# Mutations at the interface of a nanobody and a lipocalin-like protein

The target is a lipocalin-like domain-containing protein from an Alphaproteobacteria bacterium, and the binder is a nanobody (VHH).

Target sequence: MGIKLEELDGRYEIRSETSDGGPYRINGDGVTEVKDGRTYRKDQNGFIWESRFSISGKDKIMLESTLDPSLADEDFFIKDNKNNLTREKVTYKGELIVREERGRLVLRGEIKHGIVTTRITMTRINA

Starting binder sequence: QVQLQESGGGLVQPGGSLRLSCAASGTIVVPPNMGWYRQAPGKERELVASIRVGGNTEYAESVEGRFTISRDNVKNTLYLQMNSLKPEDTAMYYCRDIRTNSWGQGTQVTVSS

This is the structural model for those sequences.
Amino acid sequence: MGIKLEELDGRYEIRSETSDGGPYRINGDGVTEVKDGRTYRKDQNGFIWESRFSISGKDKIMLESTLDPSLADEDFFIKDNKNNLTREKVTYKGELIVREERGRLVLRGEIKHGIVTTRITMTRINA
Amino acid sequence: QVQLQESGGGLVQPGGSLRLSCAASGTIVVPPNMGWYRQAPGKERELVASIRVGGNTEYAESVEGRFTISRDNVKNTLYLQMNSLKPEDTAMYYCRDIRTNSWGQGTQVTVSS
Repeated sequence: MGIKLEELDGRYEIRSETSDGGPYRINGDGVTEVKDGRTYRKDQNGFIWESRFSISGKDKIMLESTLDPSLADEDFFIKDNKNNLTREKVTYKGELIVREERGRLVLRGEIKHGIVTTRITMTRINA
Repeated sequence: QVQLQESGGGLVQPGGSLRLSCAASGTIVVPPNMGWYRQAPGKERELVASIRVGGNTEYAESVEGRFTISRDNVKNTLYLQMNSLKPEDTAMYYCRDIRTNSWGQGTQVTVSS
């Protein structure tokens, strides 16, 4: 079954784990809204996280996640994809596999952020 | 979210050395200001040393010249080299992301003859 972009819309529970070369550690969980294949979140430090989904295959989607530090305090830096410090917007990419599990849409995959790898599971919950 | 984990504590004789590490893993955000704090039994937690992302450092008077703080911004790892250790340096040592007020669980340093 081919997934259409609009079929990704809804509320999702997110679980994530990260590693920078060692064991994976739980990064936390949360809830996010996917609307028109996009997400938006401003965190406590003023960082803007925007993600865009696109269809890359039958059961595959590409996630482009952009971190924008411009509204954060000027002391904050992020690492770009070459592990250089920057205050400029950086886009990270990862491929997620789409499955239906127990009647719910589940998106699962990894995103690379320089030396940091984030494993993500997004499980759709009823909006 | 920054996760902080200290290591490198232990038992050492006076005059000895230890190197503490604090891994700030799982983040692409580079903490702007990191520090080591310590708390001895019956005392308040106190700043030992801090270091900014740009390399500027501050030290408590009691450790200056003996301790060296450093950081690796690529690995997001904070270090404390402790030389010429004294019994009064005995404490639980904590890593802190100063800006976000995030703390590690601590590592024990015990200096005894």

Numbering is sequential along each chain and follows no antibody scheme. The target site includes strand residues such as N27, F47, W49, L67, K79 and Y92, together with a loop bearing acidic D73 and D75 and aromatic F76 and F77. Every structure and binding outcome described here is computed rather than measured.

The starting binder engages this site through CDR1, with further contacts from CDR2, CDR3 and the framework. Each design is made from the best one so far, called the incumbent, and compared with it.

## T27H

Binder T27, in CDR1, only grazes target K79 and V116. Consider T27H, which is predicted to improve binding. H27 forms a backbone hydrogen bond with target K79, which may secure a loosely attached part of the loop. This design becomes the incumbent.

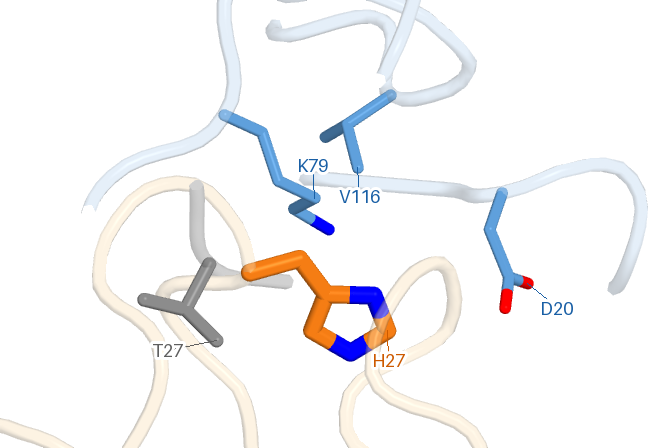
T27H, with the old side chain in gray, the new one in orange and target D20, K79 and V116 in blue. In every panel, a dashed line is a polar contact in that particular model; the text goes by what most predictions agree on, which may be fewer bonds.

## R99L

Binder R99, in CDR3, forms salt bridges with target D73 and D75 and rests against F76. Per the model, R99L probably lowers affinity for the target. Leucine still touches target D73 and F76 but cannot pair with the acids, and its nonpolar contact apparently does not repay that loss. The incumbent keeps R99.

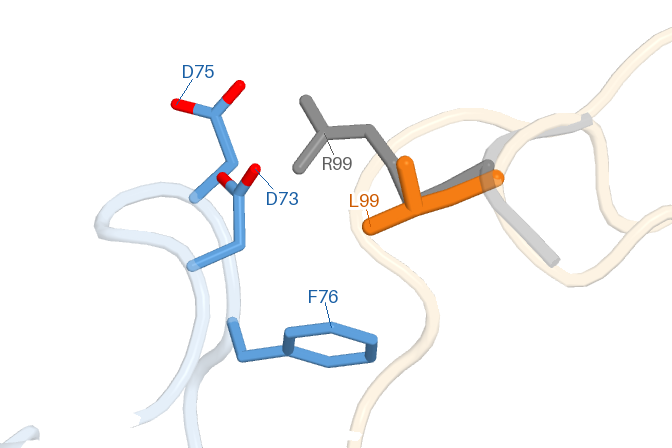
R99L beside target D73, D75 and F76.

## G26N + V53M

Binder G26, in CDR1, has no stable target contact, while V53, in CDR2, lies against target F77. If G26N + V53M is made, the binder is expected to bind the target less well.

N26 only brushes target N27, and M53 keeps the F77 contact. Binder S25 gains a hydrogen bond to target N27, but binder N73 parts from target L85. The larger side chains seem to add little, although neither can be blamed alone. Both mutations are dropped.

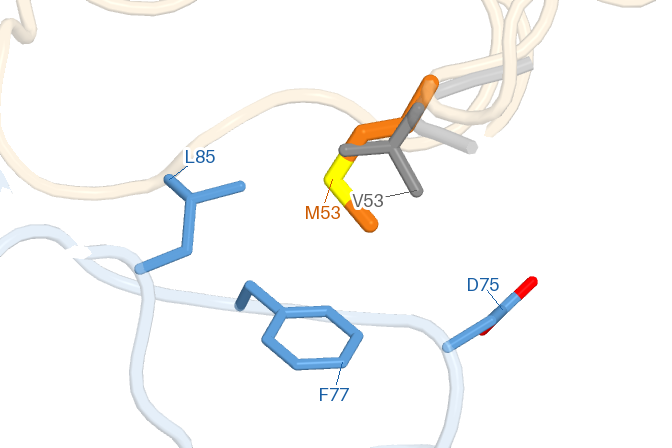
V53M beside target D75, F77 and L85.

## R99D

This mutation reverses the charge of binder R99, the partner of target D73, D75 and F76. Consider R99D, which tends to worsen binding in the predictions. Aspartate holds no lasting contact with the target, plausibly because it is short and is repelled by the acidic loop. The incumbent is unchanged.

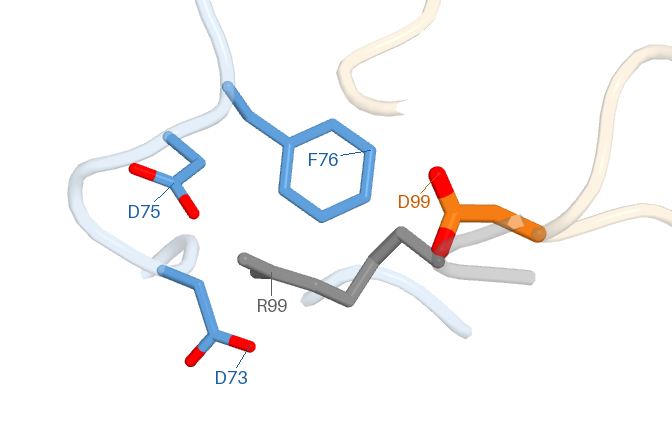
R99D with target D73, D75 and F76.

## H27T + P32Y

In CDR1, binder H27 has its backbone hydrogen bond to target K79, and P32 sits against target D75 and F76. Per the model, H27T + P32Y probably lowers affinity by a large margin.

T27 lacks that bond and only skims target V116, while Y32 touches the same residues as proline did. Undoing the earlier gain at position 27 likely contributes, but the share due to tyrosine cannot be separated. Neither mutation is kept.

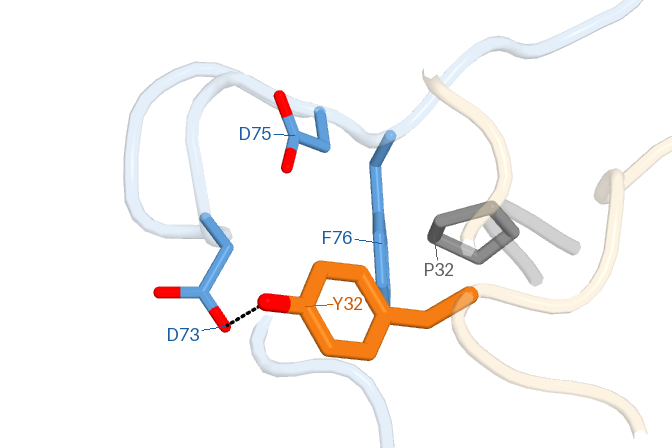
P32Y near target D73, D75 and F76.

## G54R + R99Y

Binder G54, in CDR2, makes no consistent contact, whereas R99 pairs with target D73 and D75 and touches F76. If G54R + R99Y is made, the binder is predicted to bind better.

R54 forms a salt bridge with target D75, donates a hydrogen bond to the E74 backbone and lies along F77. Y99 gives up the salt bridges but stays against target F76. One reading is that CDR2 now supplies the positive charge, leaving position 99 free for an aromatic contact, though neither mutation is tested alone. Both pass into the new incumbent.

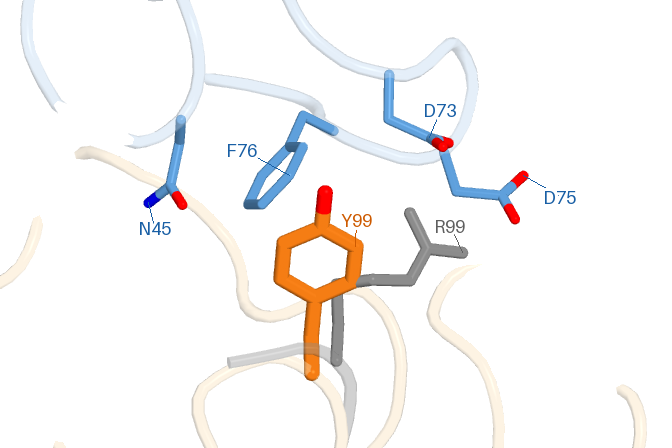
R99Y with target N45, D73, D75 and F76.

## P32L

Binder P32 rests on target D75 and F76. Consider P32L, which is predicted to worsen binding sharply. The computation finds no reliable placement for the binder, so no new contacts can be described. Proline restricts the backbone, and its replacement may cost CDR1 a shape that fits the target. The incumbent keeps P32.

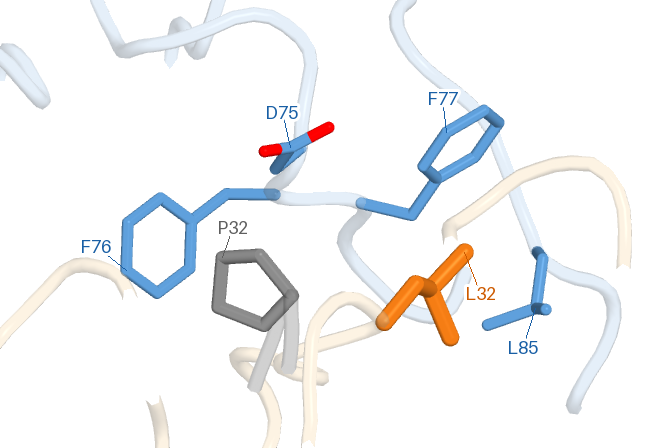
P32L with target D75, F76, F77 and L85.

## V29I

Binder V29, in CDR1, contacts the rings of target F47 and F76. Per the model, V29I probably boosts affinity. Isoleucine meets the same rings, and binder G26 gains a backbone hydrogen bond to target T18. The extra carbon may fill this hydrophobic space more completely while preserving valine's branched shape. I29 is carried forward.

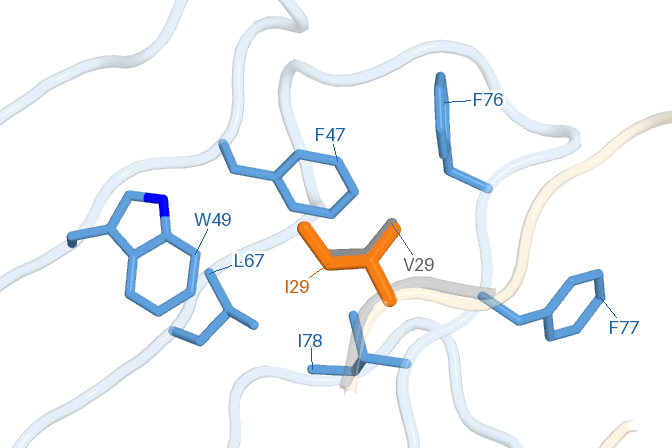
V29I among target F47, W49, L67, F76, F77 and I78.

## G26Y + P32R

Binder G26 now has a backbone hydrogen bond to target T18, and P32 still adjoins target D75 and F76. If G26Y + P32R is made, the binder is expected to bind more weakly.

Y26 finds no stable partner, while R32 keeps proline's contacts and adds a salt bridge with target D73. Binder N76 gains a hydrogen bond to target K79, but binder I28, V74 and Y99 lose their respective contacts with target V116, N83 and D73. These scattered losses may outweigh the new bonds, and either mutation could be responsible. The incumbent stands.

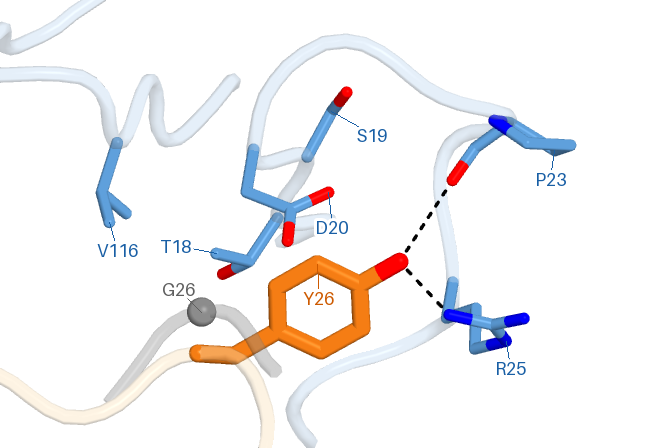
G26Y with target T18, S19, D20, P23, R25 and V116.

## I28P

Binder I28, in CDR1, nestles among target W49, L67, Y92, H113 and V116, and its backbone hydrogen-bonds to that of K79. Consider I28P, which is predicted to improve binding greatly.

Proline keeps the backbone bond and contacts target L67, K79 and Y92. Nearby, binder S25 settles against target N27, and binder G26 exchanges its bond to T18 for backbone hydrogen bonds with N27. Binder H27 loses its backbone bond to target K79, and binder R54 loses its salt bridge with D75. The gain may therefore come from loop shape, with proline holding the preceding residues where they can pair with the target strand. This design becomes the incumbent.

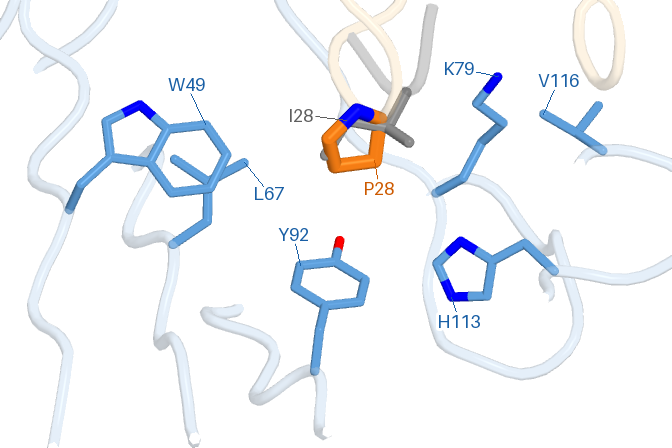
I28P among target W49, L67, K79, Y92, H113 and V116.

## P32M

In the new incumbent, binder P32 remains against target D75 and F76. Per the model, P32M probably reduces affinity severely.

M32 touches target D75 and F77 and forms a main-chain hydrogen bond with D75, but leaves F76. Binder N33 also reaches D75, while binder V30 loses target I78 and binder R54 loses F77. A long, flexible residue seems to disturb the fit around this loop despite the added bond. The mutation is discarded.

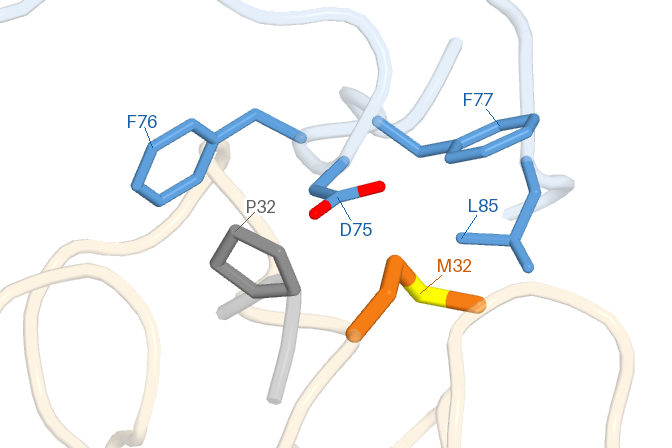
P32M beside target D75, F76, F77 and L85.

## R54M

Binder R54 at this stage simply leans on target F77. If R54M is made, the binder is predicted to bind far less well. Methionine also touches F77, but the binder adopts a different pose. The local contacts do not explain the loss, although arginine's charge may help orient CDR2 near the acidic loop even without a persistent salt bridge. R54 stays.

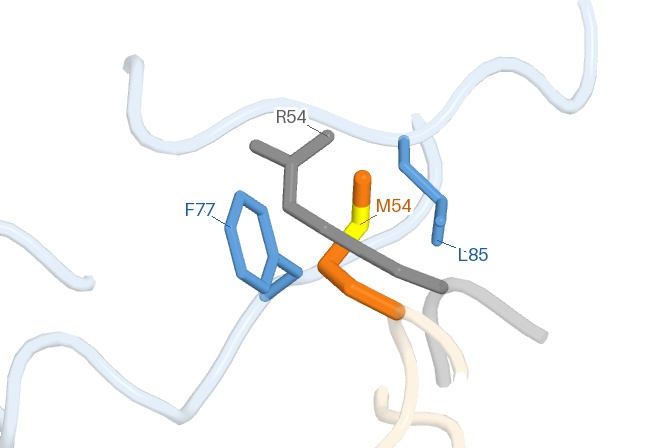
R54M with target F77 and L85.

## H27S

Binder H27 now contacts target T18, N27 and V116, with a backbone hydrogen bond to N27 and a hydrogen bond to K79. Consider H27S, which tends to weaken the modelled binding.

Serine makes only a backbone hydrogen bond to target K79, and binder S25 and G26 let go of target N27. Binder P28 and I29 gain contacts with target H113 and W49, respectively, and binder R54 regains its salt bridge with D75. These gains apparently cannot replace the broad contact of the histidine ring and the pairing with N27. The incumbent keeps H27.

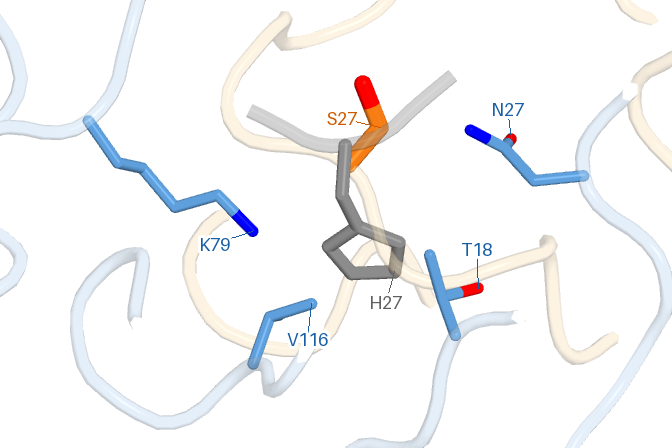
H27S with target T18, N27, K79 and V116.

## P32L in the presence of P28 and I29

Binder P32, still touching target D75 and F76, now belongs to a CDR1 that also carries I28P + V29I. Per the model, P32L probably causes a large drop in affinity here too.

Leucine contacts target F77 in place of D75 and F76. Binder V53 reaches D75, but binder R52 loses its salt bridge to that residue, and binder H27 loses its packing against target N27 and its hydrogen bond to K79. Effects across CDR1 and CDR2 support the inference that P32 helps seat both loops. Proline is retained.

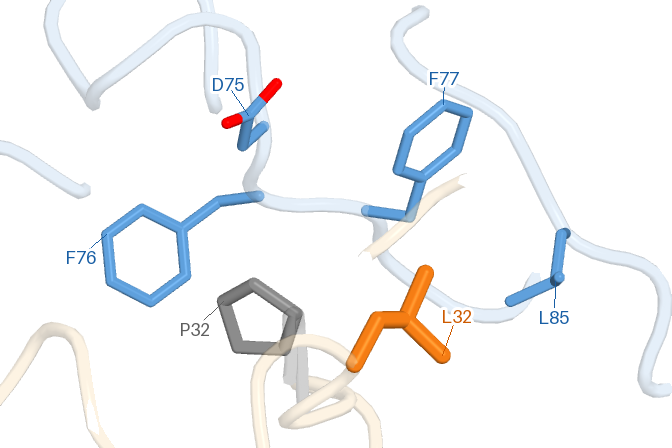
P32L near target D75, F76, F77 and L85.

## H27T

Binder H27 engages target T18, N27, K79 and V116, and this mutation restores the starting residue. If H27T is made, the binder is expected to bind less well.

Threonine makes only glancing contact with target K79 and V116. Binder Q3 and S25 gain hydrogen bonds to the target's I26 backbone and R25, respectively, and binder P28 reaches target H113. As with serine, however, binder S25 and G26 detach from target N27, suggesting that a small hydroxyl side chain cannot support this stretch. The incumbent is unchanged.

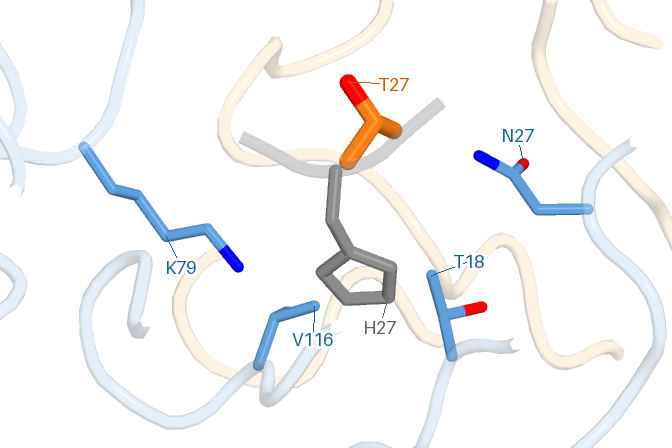
H27T with target T18, N27, K79 and V116.

## P28E

Binder P28 lies against target L67, K79 and Y92 and shares a main-chain hydrogen bond with K79. Consider P28E, which is predicted to worsen binding.

Glutamate keeps that bond, adds a hydrogen bond to target N27 and touches W49 and Y92. Binder H27 trades packing against target N27 for packing and a backbone bond with K79. Binder V30 loses target I78, and binder V74 replaces K75 against target I115. A flexible, charged residue probably suits this largely hydrophobic spot less well than a rigid ring does. P28 stays.

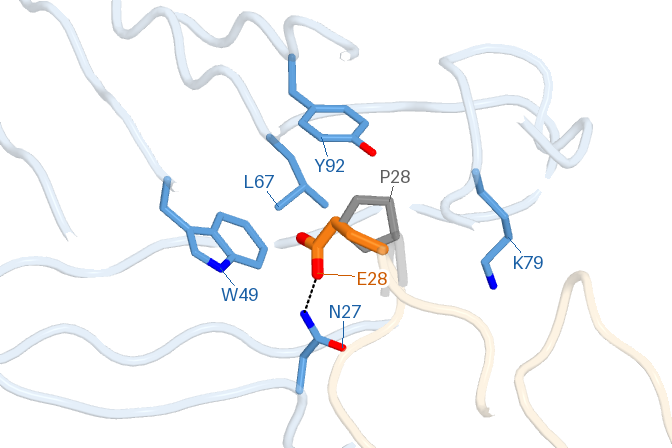
P28E among target N27, W49, L67, K79 and Y92.

## T100H

Binder T100, in CDR3, makes faint contact with target N45. Per the model, T100H probably leaves affinity about the same. Histidine hydrogen-bonds to target N45 and rests against N45 and F76, and binder R54 recovers its salt bridge with D75. Binder P28 and V30 lose target L67 and L85, respectively, so the gains and losses may cancel. The incumbent keeps T100.

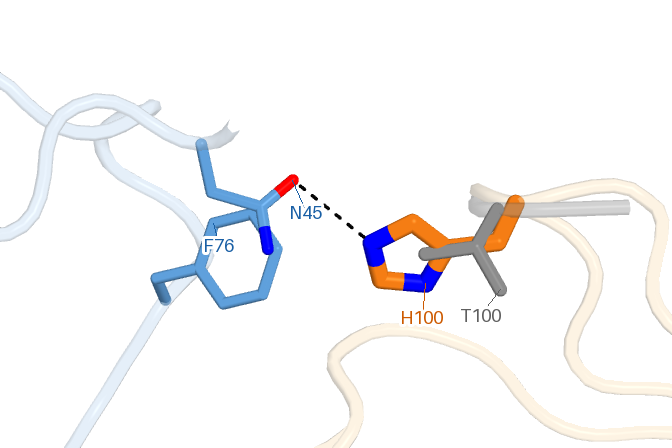
T100H beside target N45 and F76.

## T27H + I28P + V29I + G54R + R99Y

The best design overall is the incumbent established by I28P. It is predicted to bind far better than the starting nanobody, and its interface is modelled with confidence.

Final binder sequence: QVQLQESGGGLVQPGGSLRLSCAASGHPIVPPNMGWYRQAPGKERELVASIRVRGNTEYAESVEGRFTISRDNVKNTLYLQMNSLKPEDTAMYYCRDIYTNSWGQGTQVTVSS

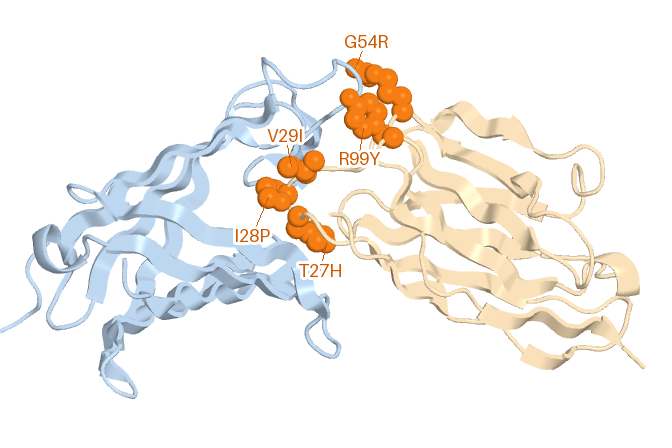
The whole final complex, with the target in pale blue, the binder in pale orange and the side chains that differ from the start as orange spheres.

## What this target wants from a binder

The predictions favor an interface carried by CDR1. They prefer histidine at binder position 27, spanning target T18, N27, K79 and V116, proline at 28 against L67 and Y92, isoleucine at 29 against F47 and F76, and proline at 32 against D75 and F76. The backbones of binder G26, P28 and V30 pair with those of target N27, K79 and F77, so loop shape probably matters alongside side-chain chemistry.

Around the target's acidic and aromatic loop, the favored arrangement has binder R52 paired with D75, and binder V53 and R54 against F77. Tyrosine at binder position 99 meets target D73 and F76, but is supported only in combination with R54. Binder framework residues 73 to 76 extend the interface, although no mutation tests them.

The predictions argue most strongly against replacing binder P32 or exchanging R54 for methionine. They also disfavor serine or threonine at 27, glutamate at 28, and leucine or aspartate in place of R99. Larger residues at 26 fare poorly too, though only paired mutations test them. An added hydrogen bond or salt bridge does not reliably improve predicted binding when existing CDR1 contacts are lost in exchange.